Scientist: A tryptophan on a helix stands out at this site, next to a loop rich in acidic residues. The target is a DUF2262 domain-containing protein, and the binder is an 83-residue minibinder with two helices.

Target: MDRVIKSELIGVFVYEGISKAYSHKGGDIHWSLDMRDESADFNEMMKRAEKLFLCIQEFDENAKLAITDKLINYKNDFWPEYDENDESLNWDDVDAGKYDVTKEKFERAITLLDIVINDNNIYCEYDDGGLFGGHRIHVYFNNKYKLLSADI

Starting binder: GLTEKEYDEIKKIFDELWPILSVIEFELLVRRKDLKRRIWLVRKEGGSEEELERLKEELAEVKAQIEAAAKIFSIIYDFNRLN

The predicted pose of the binder on its target:
Amino acid sequence: MDRVIKSELIGVFVYEGISKAYSHKGGDIHWSLDMRDESADFNEMMKRAEKLFLCIQEFDENAKLAITDKLINYKNDFWPEYDENDESLNWDDVDAGKYDVTKEKFERAITLLDIVINDNNIYCEYDDGGLFGGHRIHVYFNNKYKLLSADI
Amino acid sequence: GLTEKEYDEIKKIFDELWPILSVIEFELLVRRKDLKRRIWLVRKEGGSEEELERLKEELAEVKAQIEAAAKIFSIIYDFNRLN
């Protein structure tokens, strides 16, 4: 088993024995193929990664919409942008939603950082754009690119 | 690295902790919001400096607890992210 394998589409993957994964970290998005399952088929996982890579912009746009729909109320209810020291703050305005983030702002704020191809799903991490105090957004998709979960 | 046995033991611990931490974090988020509202009310209504200081100290503690919870979740996600 080669430690270094090149995808003509994505780039160079290096096997990391600690994580038992092939990882590409040469671009803005980090890619990993999870080889921890003994039944993992490297060629099939690389095909899945390359297929996703070819449609990554569409995937990311759709992913942002789904993540936003899942988390927008959690954002506005529990992570509002007001500061207790802001003298211009009006609690009536807070209750009326004046400081709520719109879905459009939420979508523009988050950024895809990592894609992990697993046997049964796709795991992604998004930068939160400051929406949740700098925490990562942890996202799972099925192999048809439908959202399974999104959590902080 | 971790052996498979060590990984399985840690995963069981994390699976048991997850729902407990989720409830704790939710309660902390609710309390943070309540404290922010109370601080605003005290300042608007001219409440005592002693009460304002107490609320700010409590808010600082809650913020630190939320940050700690977030770090624990991040460790659990890092542990699980390749599975």

How is each edit judged?

Colleague: Each step is compared with the parent, the best design so far. All structures and changes in binding are computed predictions, not measurements.

Scientist: The first edit is F26H, in binder helix 1, where the phenylalanine rests against target F78. What happens?

Colleague: It is predicted to strengthen binding, and the variant becomes the parent. H26 still meets F78, but the binder shifts: its E4 and Y7 reach target I18 and its E25 reaches target W79, while some other contacts lapse. The gain may come from this repositioning more than from the histidine's own contact.

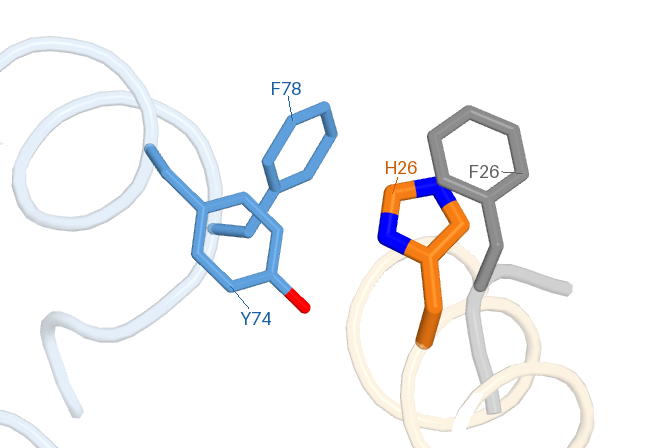
F26H beside target Y74 and F78, with the old side chain gray, the new one orange and target residues blue. The close-ups each come from a single predicted structure, whose polar contacts are dashed; the text counts only contacts that most of the models share.

Scientist: K33, in helix 1, hydrogen-bonds to the backbone of target D77 and leans on target W91. What about K33R?

Colleague: Predicted binding is greatly reduced, so K33 stays. Arginine keeps the W91 contact and forms a salt bridge with target D95, but the backbone bond goes and the binder moves, losing the contacts just gained. The new charge pair apparently cannot offset that rearrangement.

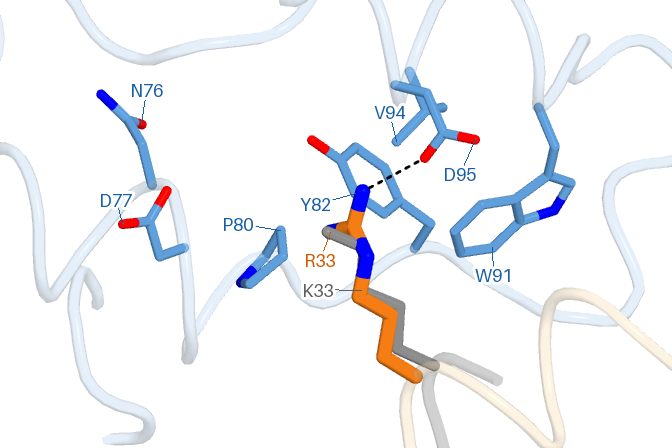
K33R with target D77, W91 and D95.

Scientist: A turn further along, binder K36 touches target Y82 and W91 and bonds to the Y82 backbone. How does K36Y fare?

Colleague: The modelled interface improves, and Y36 is carried forward. Tyrosine keeps those interactions and adds contact with target E81, while binder R32 gains a bond to the backbone of target W79. Some contacts elsewhere are lost, but the ring plausibly fits against this loop better than a flexible lysine.

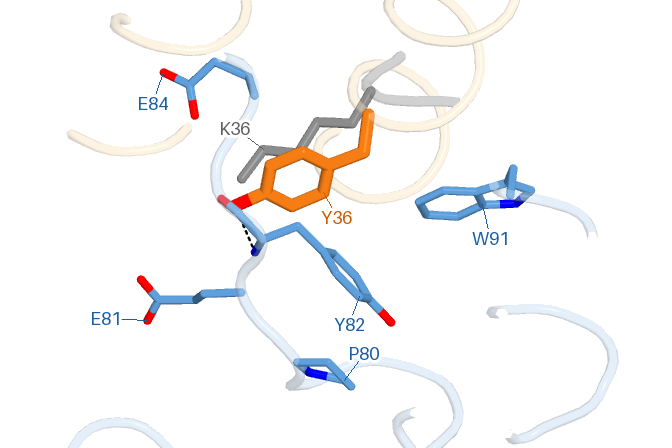
K36Y with target E81, Y82 and W91.

Scientist: Y36W enlarges that ring, which now lies against target E81, Y82 and W91. What is the result?

Colleague: It ranks worse, and the parent keeps tyrosine. Tryptophan touches target P80, Y82, E84 and W91 and hydrogen-bonds to E84, but gives up the Y82 backbone bond. Binder R32 also loses its links to target W79 and E81. The bulkier ring probably disturbs the polar network along the loop.

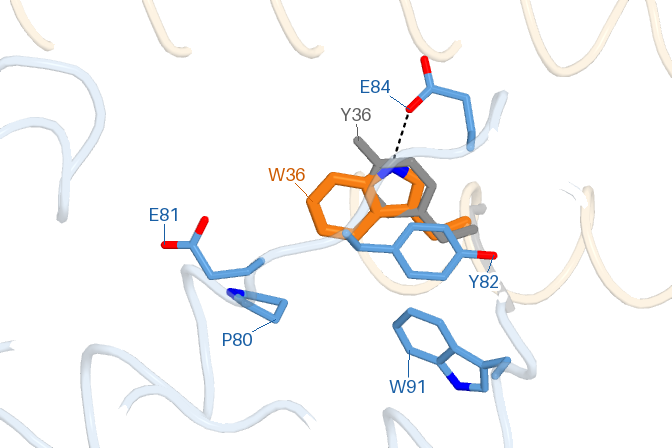
Y36W with target P80, E81, Y82, E84 and W91.

Scientist: Near the start of helix 1, E4 forms a salt bridge with target K20. What does E4F do?

Colleague: Predicted binding is essentially unchanged, so E4 remains. Phenylalanine lies against target K20 and R36, and contact with their long side chains may make up for the lost charge pair.

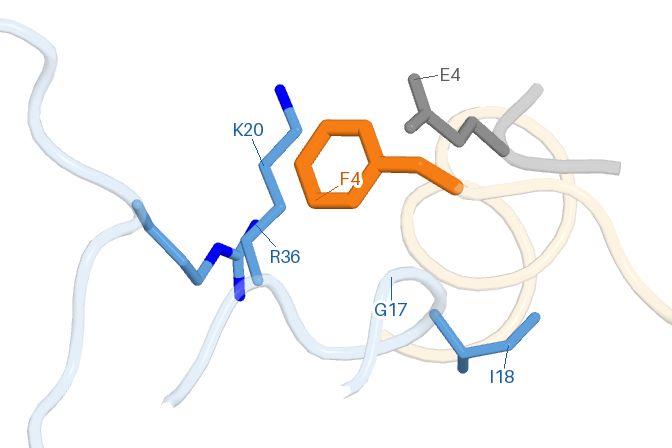
E4F with target K20 and R36.

Scientist: K33R comes up again, now in the parent carrying Y36. The lysine still contacts target W91 and the D77 backbone. And this time?

Colleague: The edit is predicted to be neutral and is not adopted. Here arginine keeps both interactions while reaching target D95. Taken with the earlier step, this suggests that preserving the backbone bond and the binder's placement matters more than which basic residue is present.

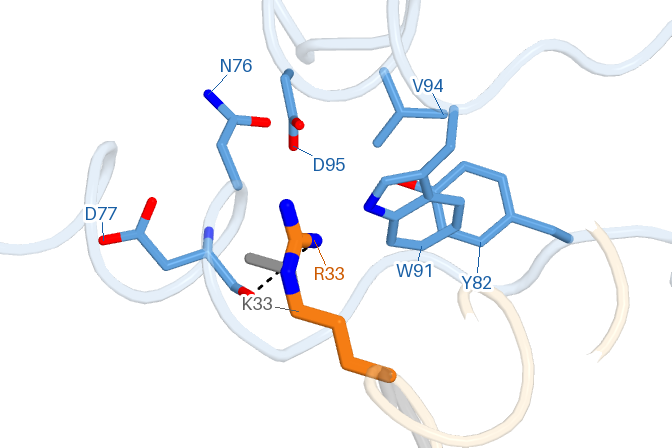
K33R in the Y36 parent, with target D77, W91 and D95.

Scientist: In binder helix 2, Y77 touches target H135, R136 and H138, with a hydrogen bond to H135. What follows from Y77D?

Colleague: Predicted binding is improved, and D77 joins the parent. Aspartate hydrogen-bonds to H138 and stays against R136, while binder W18 gains contact with H138. This comes despite the nearby negative charge of target E125. A smaller side chain may let this region settle more comfortably.

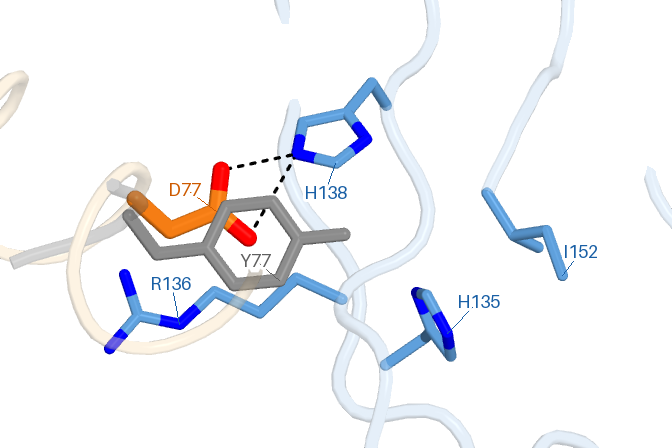
Y77D with target H135, R136 and H138.

Scientist: H26F restores the binder's original residue where histidine now sits against target F78. How does it compare?

Colleague: It ranks about the same, and H26 is retained. Phenylalanine touches target Y74 and F78, while binder L29 loses its F78 contact. Histidine's earlier advantage therefore seems to depend on the rest of the design, though the contacts do not show why.

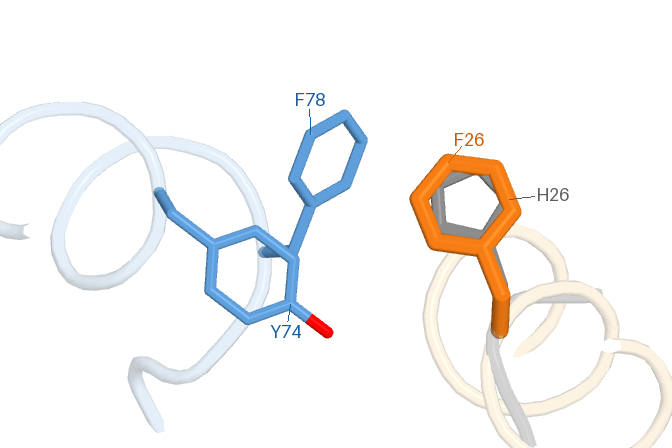
H26F with target Y74 and F78.

Scientist: E4D shortens the binder acid that pairs with target K20. Does the length matter?

Colleague: The modelled interface holds steady, and the parent keeps E4. Aspartate makes the same salt bridge, so either length appears able to reach the flexible lysine.

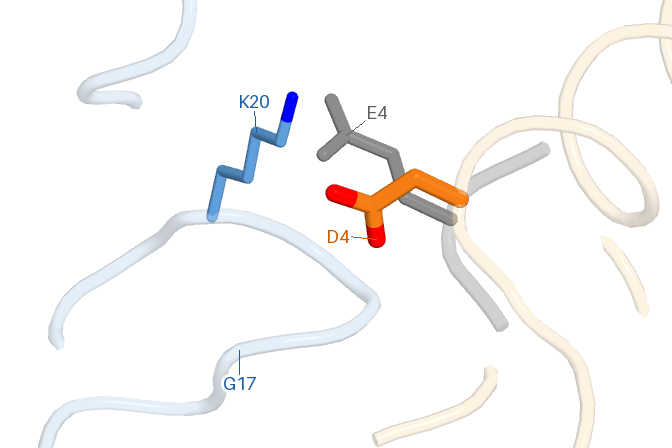
E4D with target G17 and K20.

Scientist: Y36K puts lysine back in place of the ring that meets target E81, Y82 and W91. What is predicted?

Colleague: The edit is predicted to weaken binding, so Y36 stays. Lysine keeps the Y82 backbone bond and the W91 contact but misses E81. Binder R32 again loses its links to target W79 and E81, as it does with tryptophan here. Both replacements suggest that tyrosine helps partly by supporting its neighbor's interactions.

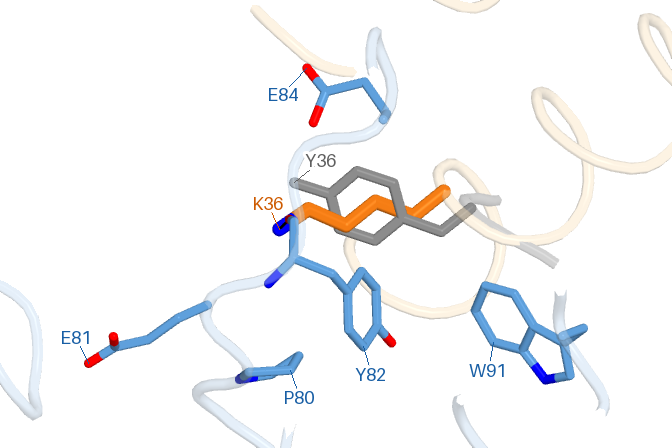
Y36K with target E81, Y82 and W91.

Scientist: Late in helix 1, R43 bonds to the backbone of target E84 and touches target E87. What about R43K?

Colleague: There is no appreciable change in predicted binding, and R43 remains. Lysine keeps the backbone bond without the E87 contact, and binder I39 comes against E84. Either basic side chain seems adequate as the hydrogen-bond donor.

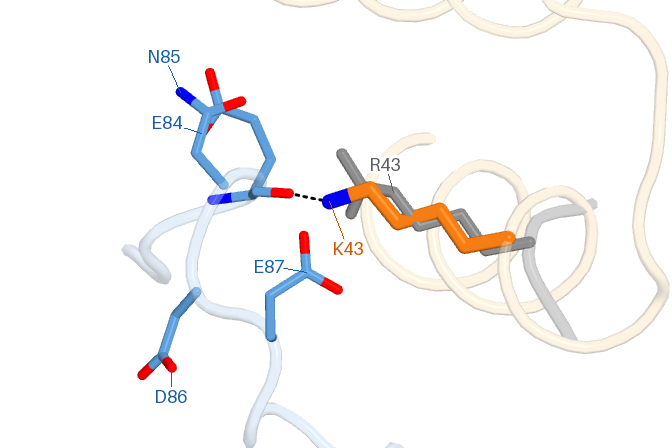
R43K with target E84 and E87.

Scientist: Binder D77 bonds to target H138, touches target R136 and lies near target E125. How does the nonpolar edit D77L rank?

Colleague: About level with the parent, which keeps D77. Leucine rests against R136 and H138, with neither the hydrogen bond nor the like-charge pairing, and several other contacts rearrange. Since aspartate and leucine do similarly, the earlier gain may owe more to removing the bulky tyrosine than to adding a charge.

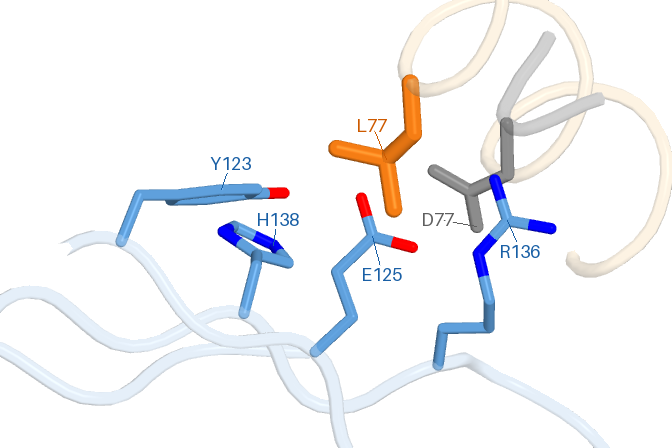
D77L with target E125, R136 and H138.

Scientist: Y7, in helix 1, lies against target I18. What happens with Y7S?

Colleague: It is predicted to be neutral, and Y7 is kept. Serine has no lasting contact with the target, while the backbone of binder N83 gains a bond to target R36. The ring's contact with I18 is probably minor or easily compensated.

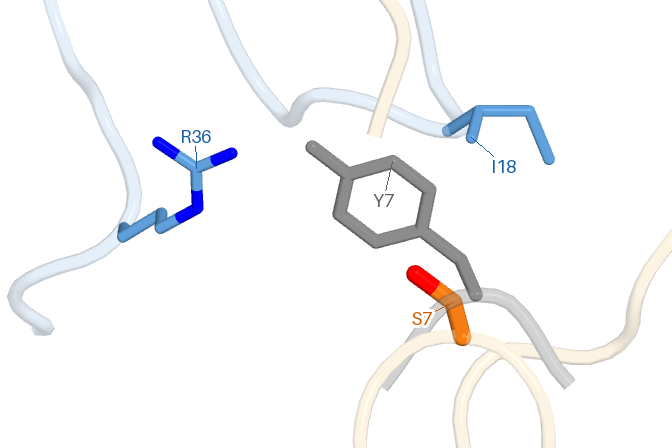
Y7S with target I18 and R36.

Scientist: W40, also in helix 1, sits against target N90 and W91. And W40Y?

Colleague: Predicted binding stays about where it is, so W40 remains. Tyrosine covers the same residues and adds a hydrogen bond to N90, while binder R81 loses its salt bridge to target E125. Either aromatic ring seems to supply enough surface here.

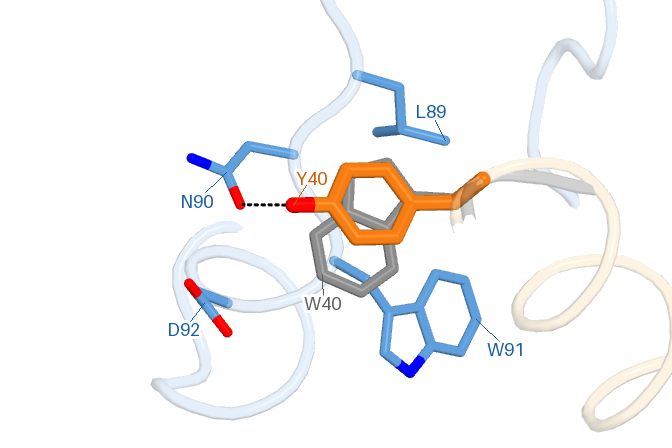
W40Y with target N90 and W91.

Scientist: In helix 2, R81 forms salt bridges with target D114 and E125, close to the positive target R136. What does reversing its charge with R81E do?

Colleague: The ranking hardly moves, and the edit is not carried forward. Glutamate pairs with R136 but now faces the acids D114 and E125. This patch carries both charges, so each choice probably brings a similar balance of attraction and repulsion.

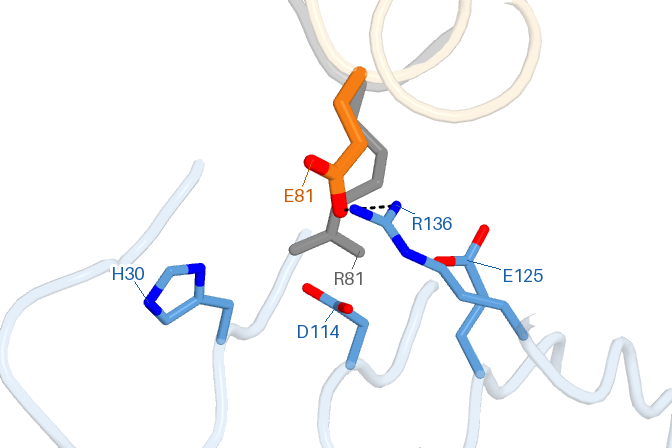
R81E with target D114, E125 and R136.

Scientist: N83, in the binder's terminal loop, only grazes target E16, I18, S19 and K25. How about N83Q?

Colleague: Predicted binding is effectively unchanged, and N83 stays. Glutamine finds no stable partner on the target, as might be expected at a loosely held chain end.

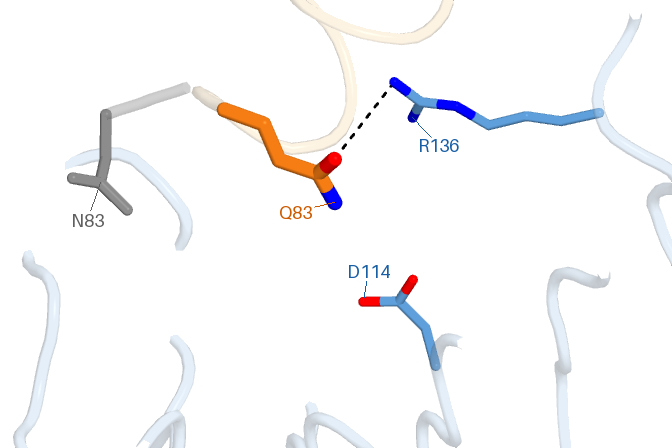
N83Q with target D114 and R136, the old binder superimposed on the new pose.

Scientist: In the middle of helix 1, L29 nestles against target F78 and W79. What comes of L29Y?

Colleague: It is predicted to be strongly deleterious, and the parent keeps leucine. Tyrosine still touches W79 and hydrogen-bonds to target H135, but it leaves F78, and binder E25 loses contact with W79. The longer, polar-tipped ring probably fits this aromatic patch poorly. Losing F78 is unlikely to be the whole reason, since L29 also loses that contact in the neutral H26F step.

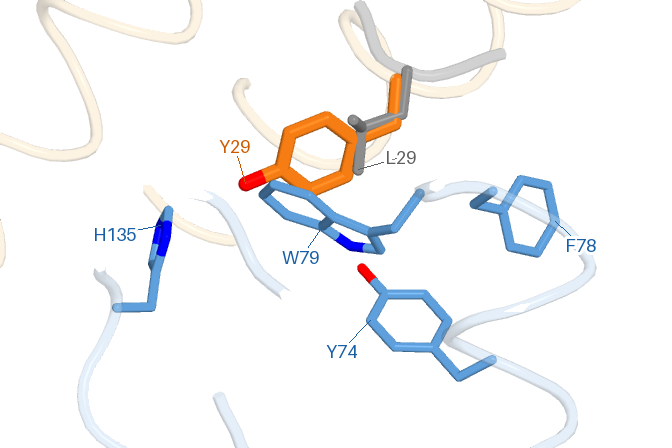
L29Y with target F78, W79 and H135.

Scientist: Binder W18, in helix 1, touches target H138. What is the effect of W18S?

Colleague: The modelled interface is about as good as before, and W18 is retained. Serine makes no persistent target contact, and binder D77 is no longer close to target E125. The tryptophan contact may be worth little, or reduced repulsion may offset its loss.

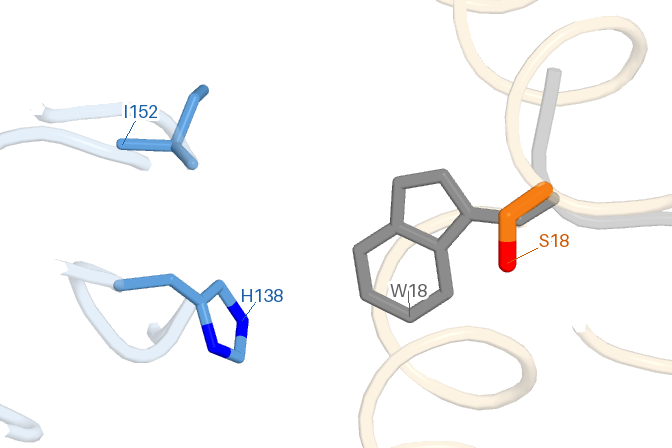
W18S with target H138 and I152.

Scientist: D78, in helix 2, has a salt bridge with target R136. How does D78F fare?

Colleague: It ranks alongside the parent, so D78 stays. Phenylalanine does not settle against the target, which suggests that this salt bridge contributes little overall.

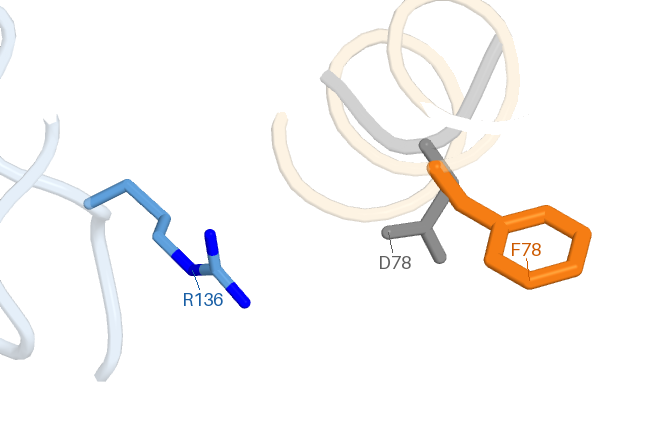
D78F with target R136.

Scientist: Which design comes out best overall?

Colleague: The one carrying F26H/K36Y/Y77D. It ranks far better than the start, and its interface is predicted with confidence.

Final binder: GLTEKEYDEIKKIFDELWPILSVIEHELLVRRKDLYRRIWLVRKEGGSEEELERLKEELAEVKAQIEAAAKIFSIIDDFNRLN

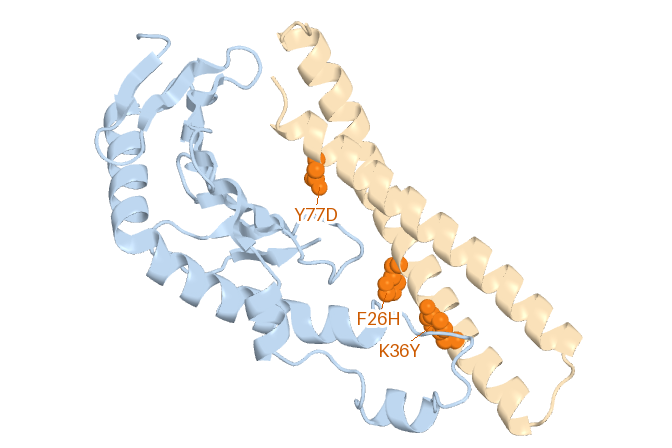
The whole final complex, with the target pale blue, the binder pale orange and the side chains of F26H/K36Y/Y77D as orange spheres.

Scientist: So what does this target want from a binder?

Colleague: The predictions favor a helix laid across target F78, W79 and W91 that also hydrogen-bonds to the backbone from target D77 to E84. The most sensitive binder positions are 29, 33 and 36. They favor a compact hydrophobic leucine at 29, a basic residue at 33 that keeps the bond to target D77, and tyrosine at 36, with binder R32 engaging the loop beside it. On helix 2, position 77 does better with aspartate than with tyrosine, and leucine serves about as well.

Elsewhere the predictions are more permissive. Binder position 26 accepts histidine or phenylalanine once the other edits are present, 40 accepts tryptophan or tyrosine, and 43 arginine or lysine. The single edits at 4, 7, 18, 78, 81 and 83 make little difference. What the predictions disfavor is tyrosine at 29 or 77, tryptophan or lysine at 36, and a new salt bridge at 33 that comes at the cost of the backbone bond and the binder's placement.